User: The target is a predicted phosphoribosyltransferase from Prochlorococcus.

Target sequence: MRLLSWEEFNSCVQKIAYLCRDKDFSGVYGVPRGGLCLAVSISHILRIPFLQDPAPNSLVVDDVYETGLTLDTFREIPDVTAFVWLSKVECGWWNAIEVCAPEEWIVFPWEEPLFAKEEEEFYRLNRN

Starting nanobody: EVQLVESGGGVVQPGGSLRLSCAASGFIFSEYVMAWYRQAAGIERELIASINTLGYAFYVDSVKGRFTISRDNSENTMYLQMNSLRAEDTGLYYCARARSSRGGLLYWGQGTLVTVSS

Modelled complex:
Amino acid sequence: MRLLSWEEFNSCVQKIAYLCRDKDFSGVYGVPRGGLCLAVSISHILRIPFLQDPAPNSLVVDDVYETGLTLDTFREIPDVTAFVWLSKVECGWWNAIEVCAPEEWIVFPWEEPLFAKEEEEFYRLNRN
Amino acid sequence: EVQLVESGGGVVQPGGSLRLSCAASGFIFSEYVMAWYRQAAGIERELIASINTLGYAFYVDSVKGRFTISRDNSENTMYLQMNSLRAEDTGLYYCARARSSRGGLLYWGQGTLVTVSS
């Protein structure tokens, strides 16, 4: 179990904003719920709209990419850019601040550690 | 007590069509990403399509253009319209629900069998 801090969150947001600084996005959409903290912060730093729906030339953000069940559903939006905090696989069409091991269980700063421990146990028992 | 019940499988000739249904209960259906997986004999389950809470869909290349995933949130039901079926589409088709935004955590149905044979 790897616990991420709010300080690491702030660093993540600053890195995403820096890497995206030269792009003129129509706005940022956060994949609920895990992407919402990132999207709000990025909207403020880049001074771009917080979107309720992704749009052409928008930034789509999420906390983690593992299988793409959610994030890949946005892939065909024209000129969309995707960023996650962590990717459990080598990046394809999306971008990540960090690529981590597939078995690593991540607890984000907004999550309750006791509930995250229960979810980790369920995940490990039901991986197949 | 999440429950996912697939139906609509059967035997069909190549080039034919089937419509699969997944009846969902035990959770607020409209708030979850849903997916279809399939499993051919001796092979691991593979993702074939997913649909998010906004109605955006993803398809793997092997089914893109032939299959259409959809959802009816008022009926707590997900669908897979399968057209231009091929022998390689034969397998067990599973309805799946994403557990959380963490990705990779899934609840599964029991599966419905699709057989494509001449």

Nothing here is measured; structures and outcomes alike are computed predictions. What does R99D/L106D do to the nanobody?

Model: In CDR3, Arg99 rests on target Phe122, and Leu106 on target Leu69. The mutant is expected to be about as strong a binder, so the starting design remains the template. Asp99 sits near the target's like-charged Glu119 and Asp106 leaves Leu69, but binder Leu105 takes over that contact, perhaps compensating.

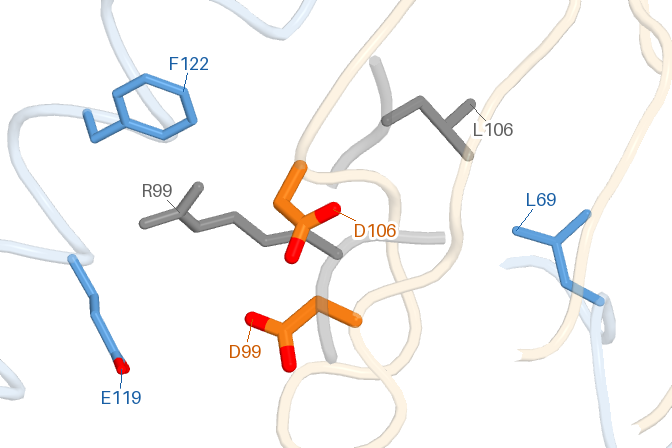
R99D/L106D, with old side chains gray, new ones orange, and target Leu69, Glu119 and Phe122 blue. These views use one predicted model apiece and draw its polar contacts as dashes; only those that persist from model to model count as bonds in the text.

User: What about S50V/F58Y/S101Y/Y107L?

Model: Binder Ser50 hydrogen-bonds to target Leu69's backbone, Phe58 meets target Asp72 and Thr73, Ser101 grazes the region around target Asp63, and Tyr107 meets target Phe122. A much weaker binder is expected, with no reliable placement. Tyrosine may be too bulky at 101, though no substitution is isolated.

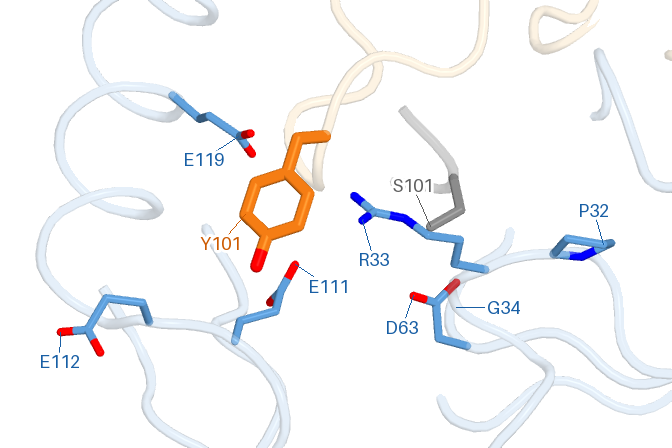
S101Y overlaid on the template's pose, near target Pro32, Gly34 and Asp63.

User: And F58Y/R99Y/L105A?

Model: Phe58 lies against target Asp72 and Thr73, while Arg99 and Leu105 touch the target's helical Phe122 and Tyr123, respectively. This is expected to be a far weaker binder. Its position on the target is uncertain, so contacts cannot explain why.

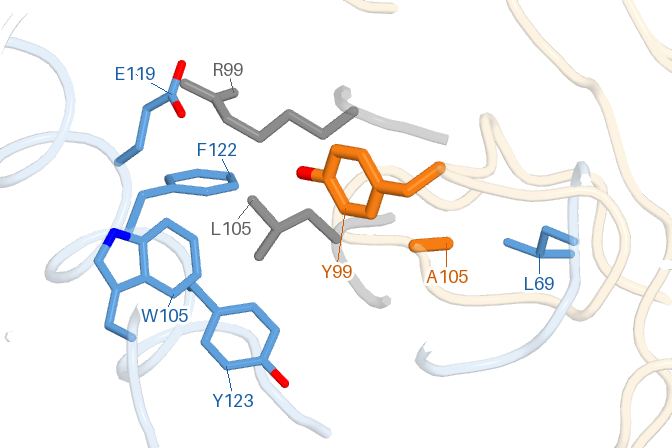
R99Y/L105A overlaid on the template's pose, near target Phe122 and Tyr123.

User: How does Y56G/F58V/R99S fare?

Model: CDR2's Tyr56 covers target Pro54, Thr73, Phe74 and Ile77, Phe58 shares Thr73, and Arg99 meets target Phe122. The prediction is a much weaker binder, with no convincing complex. Removing both rings plausibly strips away nonpolar packing.

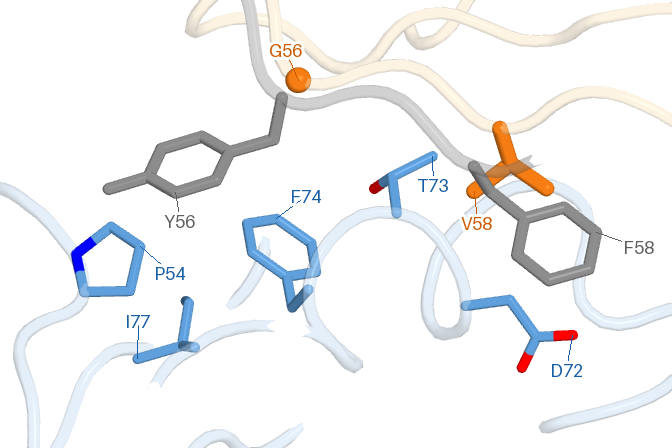
Y56G/F58V with target Pro54, Asp72, Thr73, Phe74 and Ile77.

User: What happens with S50K/R99W/S101Y/R102Y?

Model: Besides the Ser50, Arg99 and Ser101 contacts described, binder Arg102 touches target Trp105, hydrogen-bonds to target Ile106's backbone and forms a salt bridge with target Glu111. The mutant is expected to be a far weaker binder and has no dependable pose. Tyrosine cannot keep that charge pairing, which may contribute.

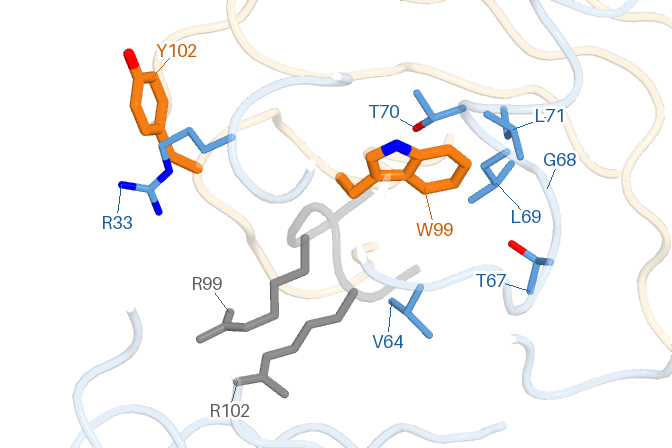
R99W/R102Y overlaid on the template's pose, near target Arg33, Val64 and Leu69.

User: And L54H/Y56F?

Model: Leu54 leans on target Tyr29, and Tyr56 on the patch around target Phe74. Expect a much weaker binder, without a trustworthy placement. The more polar histidine, the missing tyrosine hydroxyl, or both could be responsible.

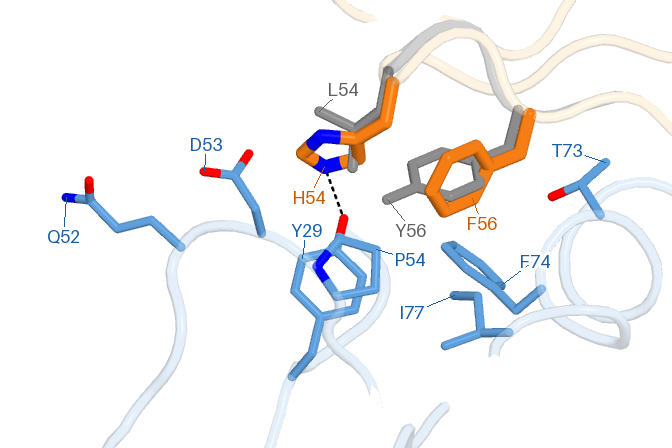
L54H/Y56F with target Tyr29, Pro54 and Phe74.

User: What of S50M/Y56P/R102K/G103R?

Model: Ser50, Tyr56 and Arg102 engage the target around Leu69, Phe74 and Glu111, respectively, while Gly103 skims target Glu66. A far weaker binder is predicted, with no clear docking. Proline may distort CDR2, and lysine keeps arginine's charge but not its hydrogen-bonding geometry.

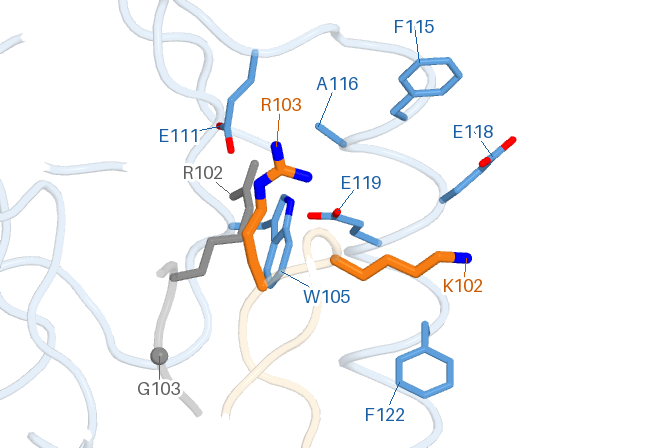
R102K/G103R overlaid on the template's pose, near target Trp105, Glu111 and Glu119.

User: How about I28T/Y56F/R99I/L106A?

Model: CDR1's Ile28 has no lasting contact; Tyr56 covers the target's Phe74 patch, Arg99 its Phe122, and Leu106 its Leu69. This mutant is expected to be a weaker binder. Phe56 keeps most of the patch but loses Phe74, Ile99 moves to target Tyr123, and Ala106 to Phe122. Binder Leu105 gains Leu69 while framework Leu47 loses it. Thinner packing is a possible cause.

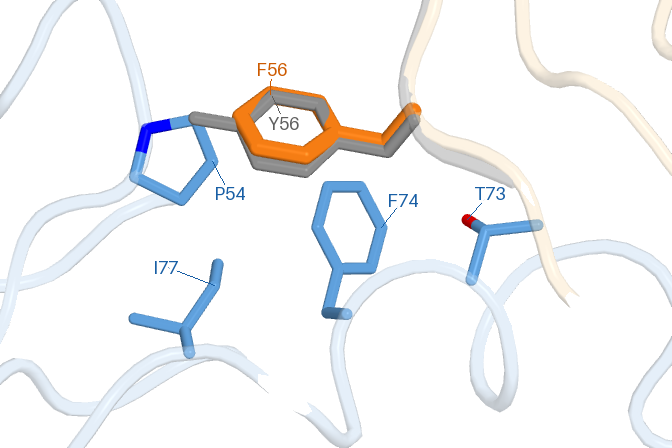
Y56F with target Pro54, Thr73, Phe74 and Ile77.

User: And S50Y/G104T?

Model: Ser50 sits against target Leu69, and Gly104 brushes target Glu66, Thr67 and Tyr123. The expectation is a much weaker binder that cannot be placed reliably. Either larger side chain might crowd the interface.

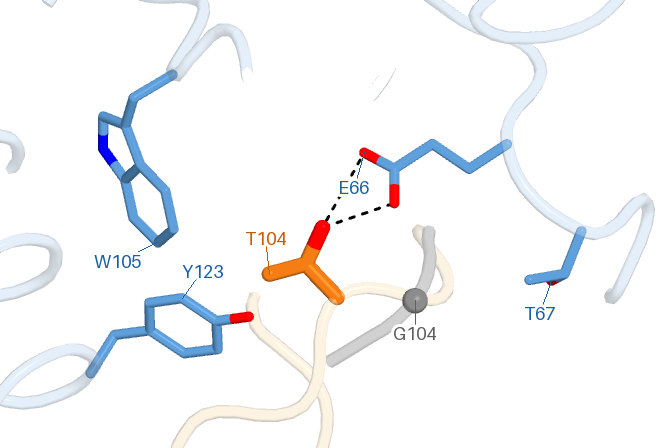
G104T with target Glu66, Thr67, Trp105 and Tyr123.

User: What does T53W/G103Y/L105V do?

Model: Thr53 has no persistent partner, Gly103 skims target Glu66, and Leu105 touches target Tyr123. The mutant is expected to be a stronger binder and becomes the template. Trp53 hydrogen-bonds to target Tyr29 and lies against target Val31, Pro32 and Thr70. Tyr103 meets target Trp105, Glu119 and Tyr123, hydrogen-bonding to the glutamate, while Val105 only grazes target Leu69. Binder Ser101 gains a hydrogen bond to target Asp62, and Leu106 reaches target Phe122 and Tyr123. The new rings probably fill unused space while pairing their polar groups, though their shares are not separated.

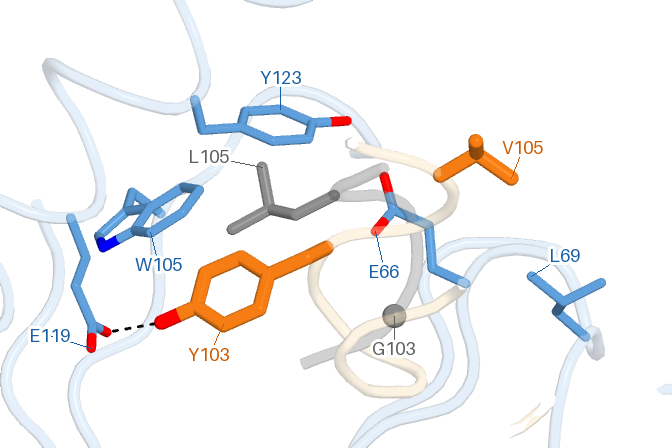
G103Y/L105V with target Leu69, Trp105, Glu119 and Tyr123.

User: What about R102I/Y103V?

Model: Arg102 now pairs with target Glu111 and Glu119 and still bonds to target Ile106's backbone; Tyr103 spans target Trp105, Glu119 and Tyr123. A far weaker binder is expected. Ile102 touches only target Phe115, and Val103 finds no stable partner. These nonpolar side chains offer neither charge nor hydrogen bonds, which likely suits this acidic region poorly.

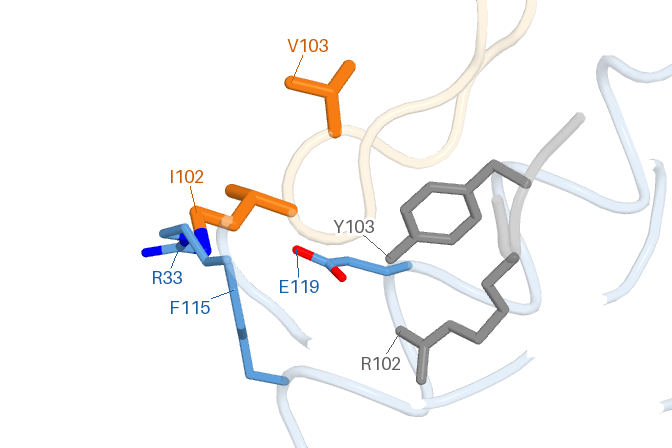
R102I/Y103V, with the template overlaid on the mutant's pose, near target Arg33, Phe115 and Glu119.

User: And I51T/W53I?

Model: Ile51 grazes target Thr73, while Trp53 engages target Tyr29, Val31, Pro32 and Thr70. This is expected to be a much weaker binder. Thr51 still grazes Thr73, but Ile53 loses the tryptophan's partners, the nanobody shifts, and its Ser101 releases target Asp62. Isoleucine probably lacks the necessary reach, and its side chain cannot hydrogen-bond.

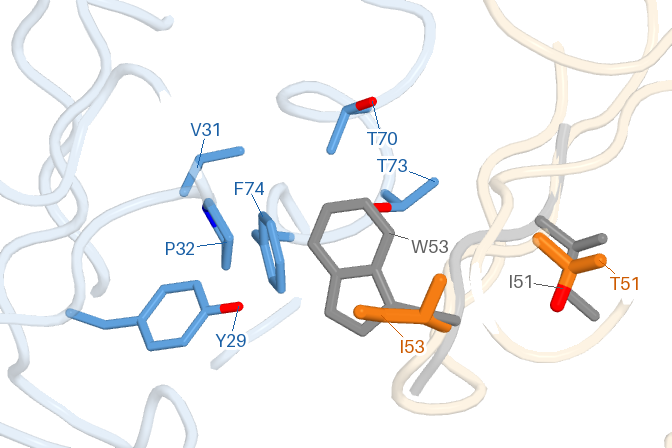
I51T/W53I with target Tyr29, Val31, Pro32, Thr70 and Thr73.

User: How does A98V/R99L fare?

Model: Ala98 touches target Leu69, and Arg99 now only brushes target Glu119. A stronger binder is predicted, making this the template. Val98 stays on Leu69, and Leu99 lightly touches target Tyr123. Binder Tyr103 trades target Trp105 for packing and a hydrogen bond with target Glu120, while Gly104's backbone bonds to Tyr123. Valine may fit the leucine more snugly, or the pair may settle CDR3 against the target helix.

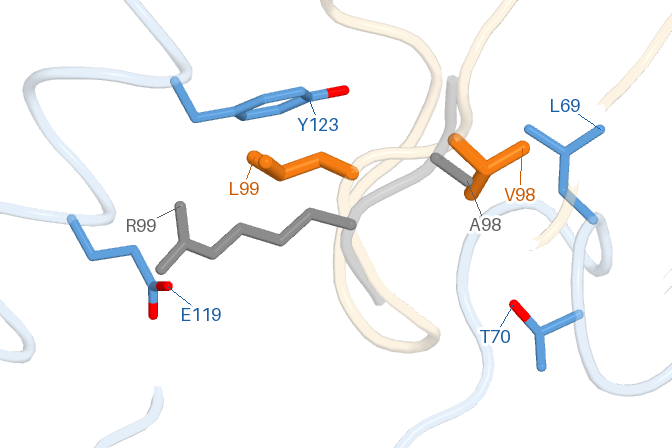
A98V/R99L with target Leu69, Glu119 and Tyr123.

User: What happens with L54I/L106F?

Model: Binder Leu54 now meets target Pro54, and Leu106 nestles among target Phe122, Tyr123 and Asn126. The mutant is expected to be a weaker binder. Ile54 keeps Pro54, but Phe106 loses Asn126. Binder Tyr56 also leaves target Thr73, and framework Trp108 leaves target Asn128. The rigid ring may fit this surface less well, though Ile54 could contribute.

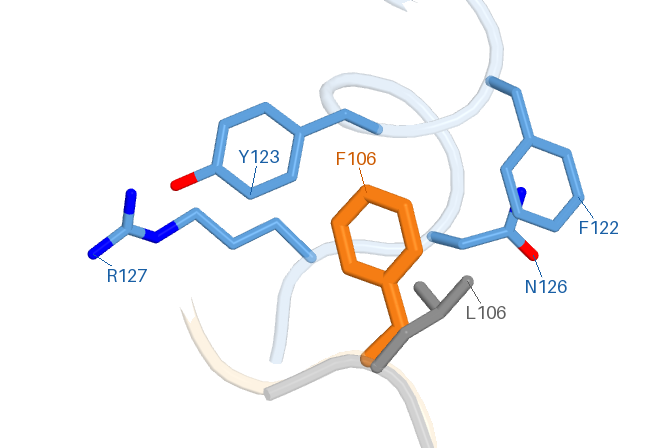
L106F with target Phe122, Tyr123, Asn126 and Arg127.

User: And I51L/L54I/V98Y/G104S?

Model: Ile51 skims target Thr73, Leu54 meets target Pro54, Val98 meets target Leu69, and Gly104's backbone bonds to target Tyr123. Expect a far weaker binder. Ile54 and Tyr98 keep their partners, but Leu51 loses touch and Ser104 lacks the backbone bond. Hydrogen bonds to target Asp62 and Glu120 also vanish. Bulk at 98 or lost glycine flexibility may reshape CDR3.

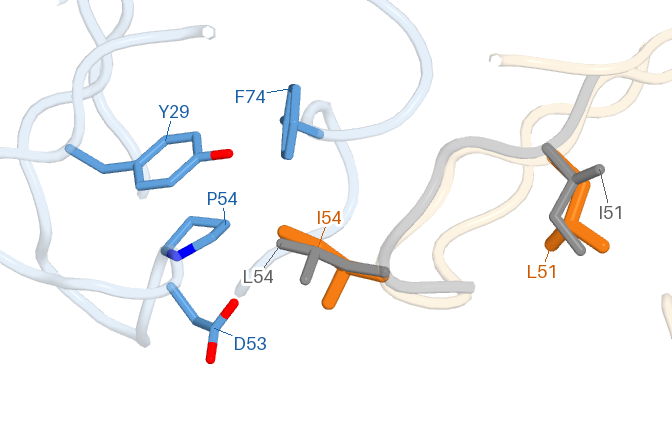
I51L/L54I with target Tyr29, Asp53, Pro54 and Phe74.

User: What about I28T/S50V/A57T/Y107N?

Model: Ile28 has no lasting contact. Ser50 now merely brushes target Leu69 and Thr73, Ala57 grazes Thr73, and Tyr107 skims target Phe122. This mutant is expected to be a stronger binder and becomes the template. Val50 presses against Leu69 and Thr73, Thr57 remains marginal, and Thr28 and Asn107 have no steady partners. Binder Leu106 loses Phe122. Valine's added packing is a plausible cause, though not isolated. S50V also appears in an earlier mutant predicted to bind far more weakly, so the accompanying residues seem to matter.

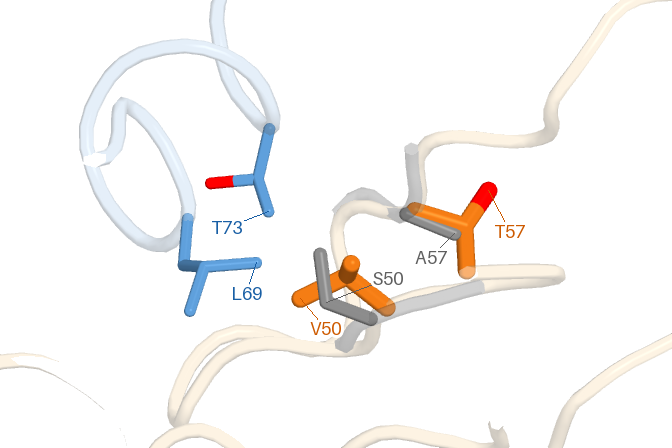
S50V/A57T with target Leu69 and Thr73.

User: Which design is best overall?

Model: The current template, carrying I28T/S50V/T53W/A57T/A98V/R99L/G103Y/L105V/Y107N, is expected to be a far stronger binder than the start, and its interface is predicted with confidence.

Its sequence: EVQLVESGGGVVQPGGSLRLSCAASGFTFSEYVMAWYRQAAGIERELIAVINWLGYTFYVDSVKGRFTISRDNSENTMYLQMNSLRAEDTGLYYCARVLSSRYGVLNWGQGTLVTVSS

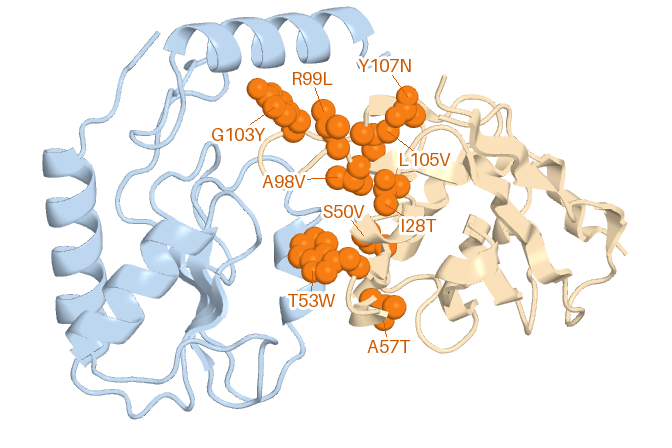
The whole final complex, with the target pale blue, the binder pale orange and side chains differing from the start as orange spheres.

User: What does this target want from a binder?

Model: In CDR2, the predictions favor tryptophan at 53, reaching target Tyr29, Val31 and Pro32, and the rings of Tyr56 and Phe58 around target Thr73, which hydrogen-bonds to binder Asn52. Compact valines at 50 and 98 join framework Leu47 around target Leu69, while framework Lys64 pairs with target Glu76.

In CDR3, they favor small, polar Ser101 for target Asp62, positive Arg102 for target Glu111, and Tyr103's ring and hydroxyl for the helix around target Glu120. Flexible Gly104 and aliphatic Leu106 suit target Tyr123.

The predictions disfavor mutants with long or bulky residues at binder positions 50, 98 or 101, those removing rings at 53, 56, 58 or 103, and those replacing Arg102 or Gly104. Even Y56F and F58Y appear only in mutants expected to be weaker binders. Because the substitutions all come in groups, each single-position preference remains an inference.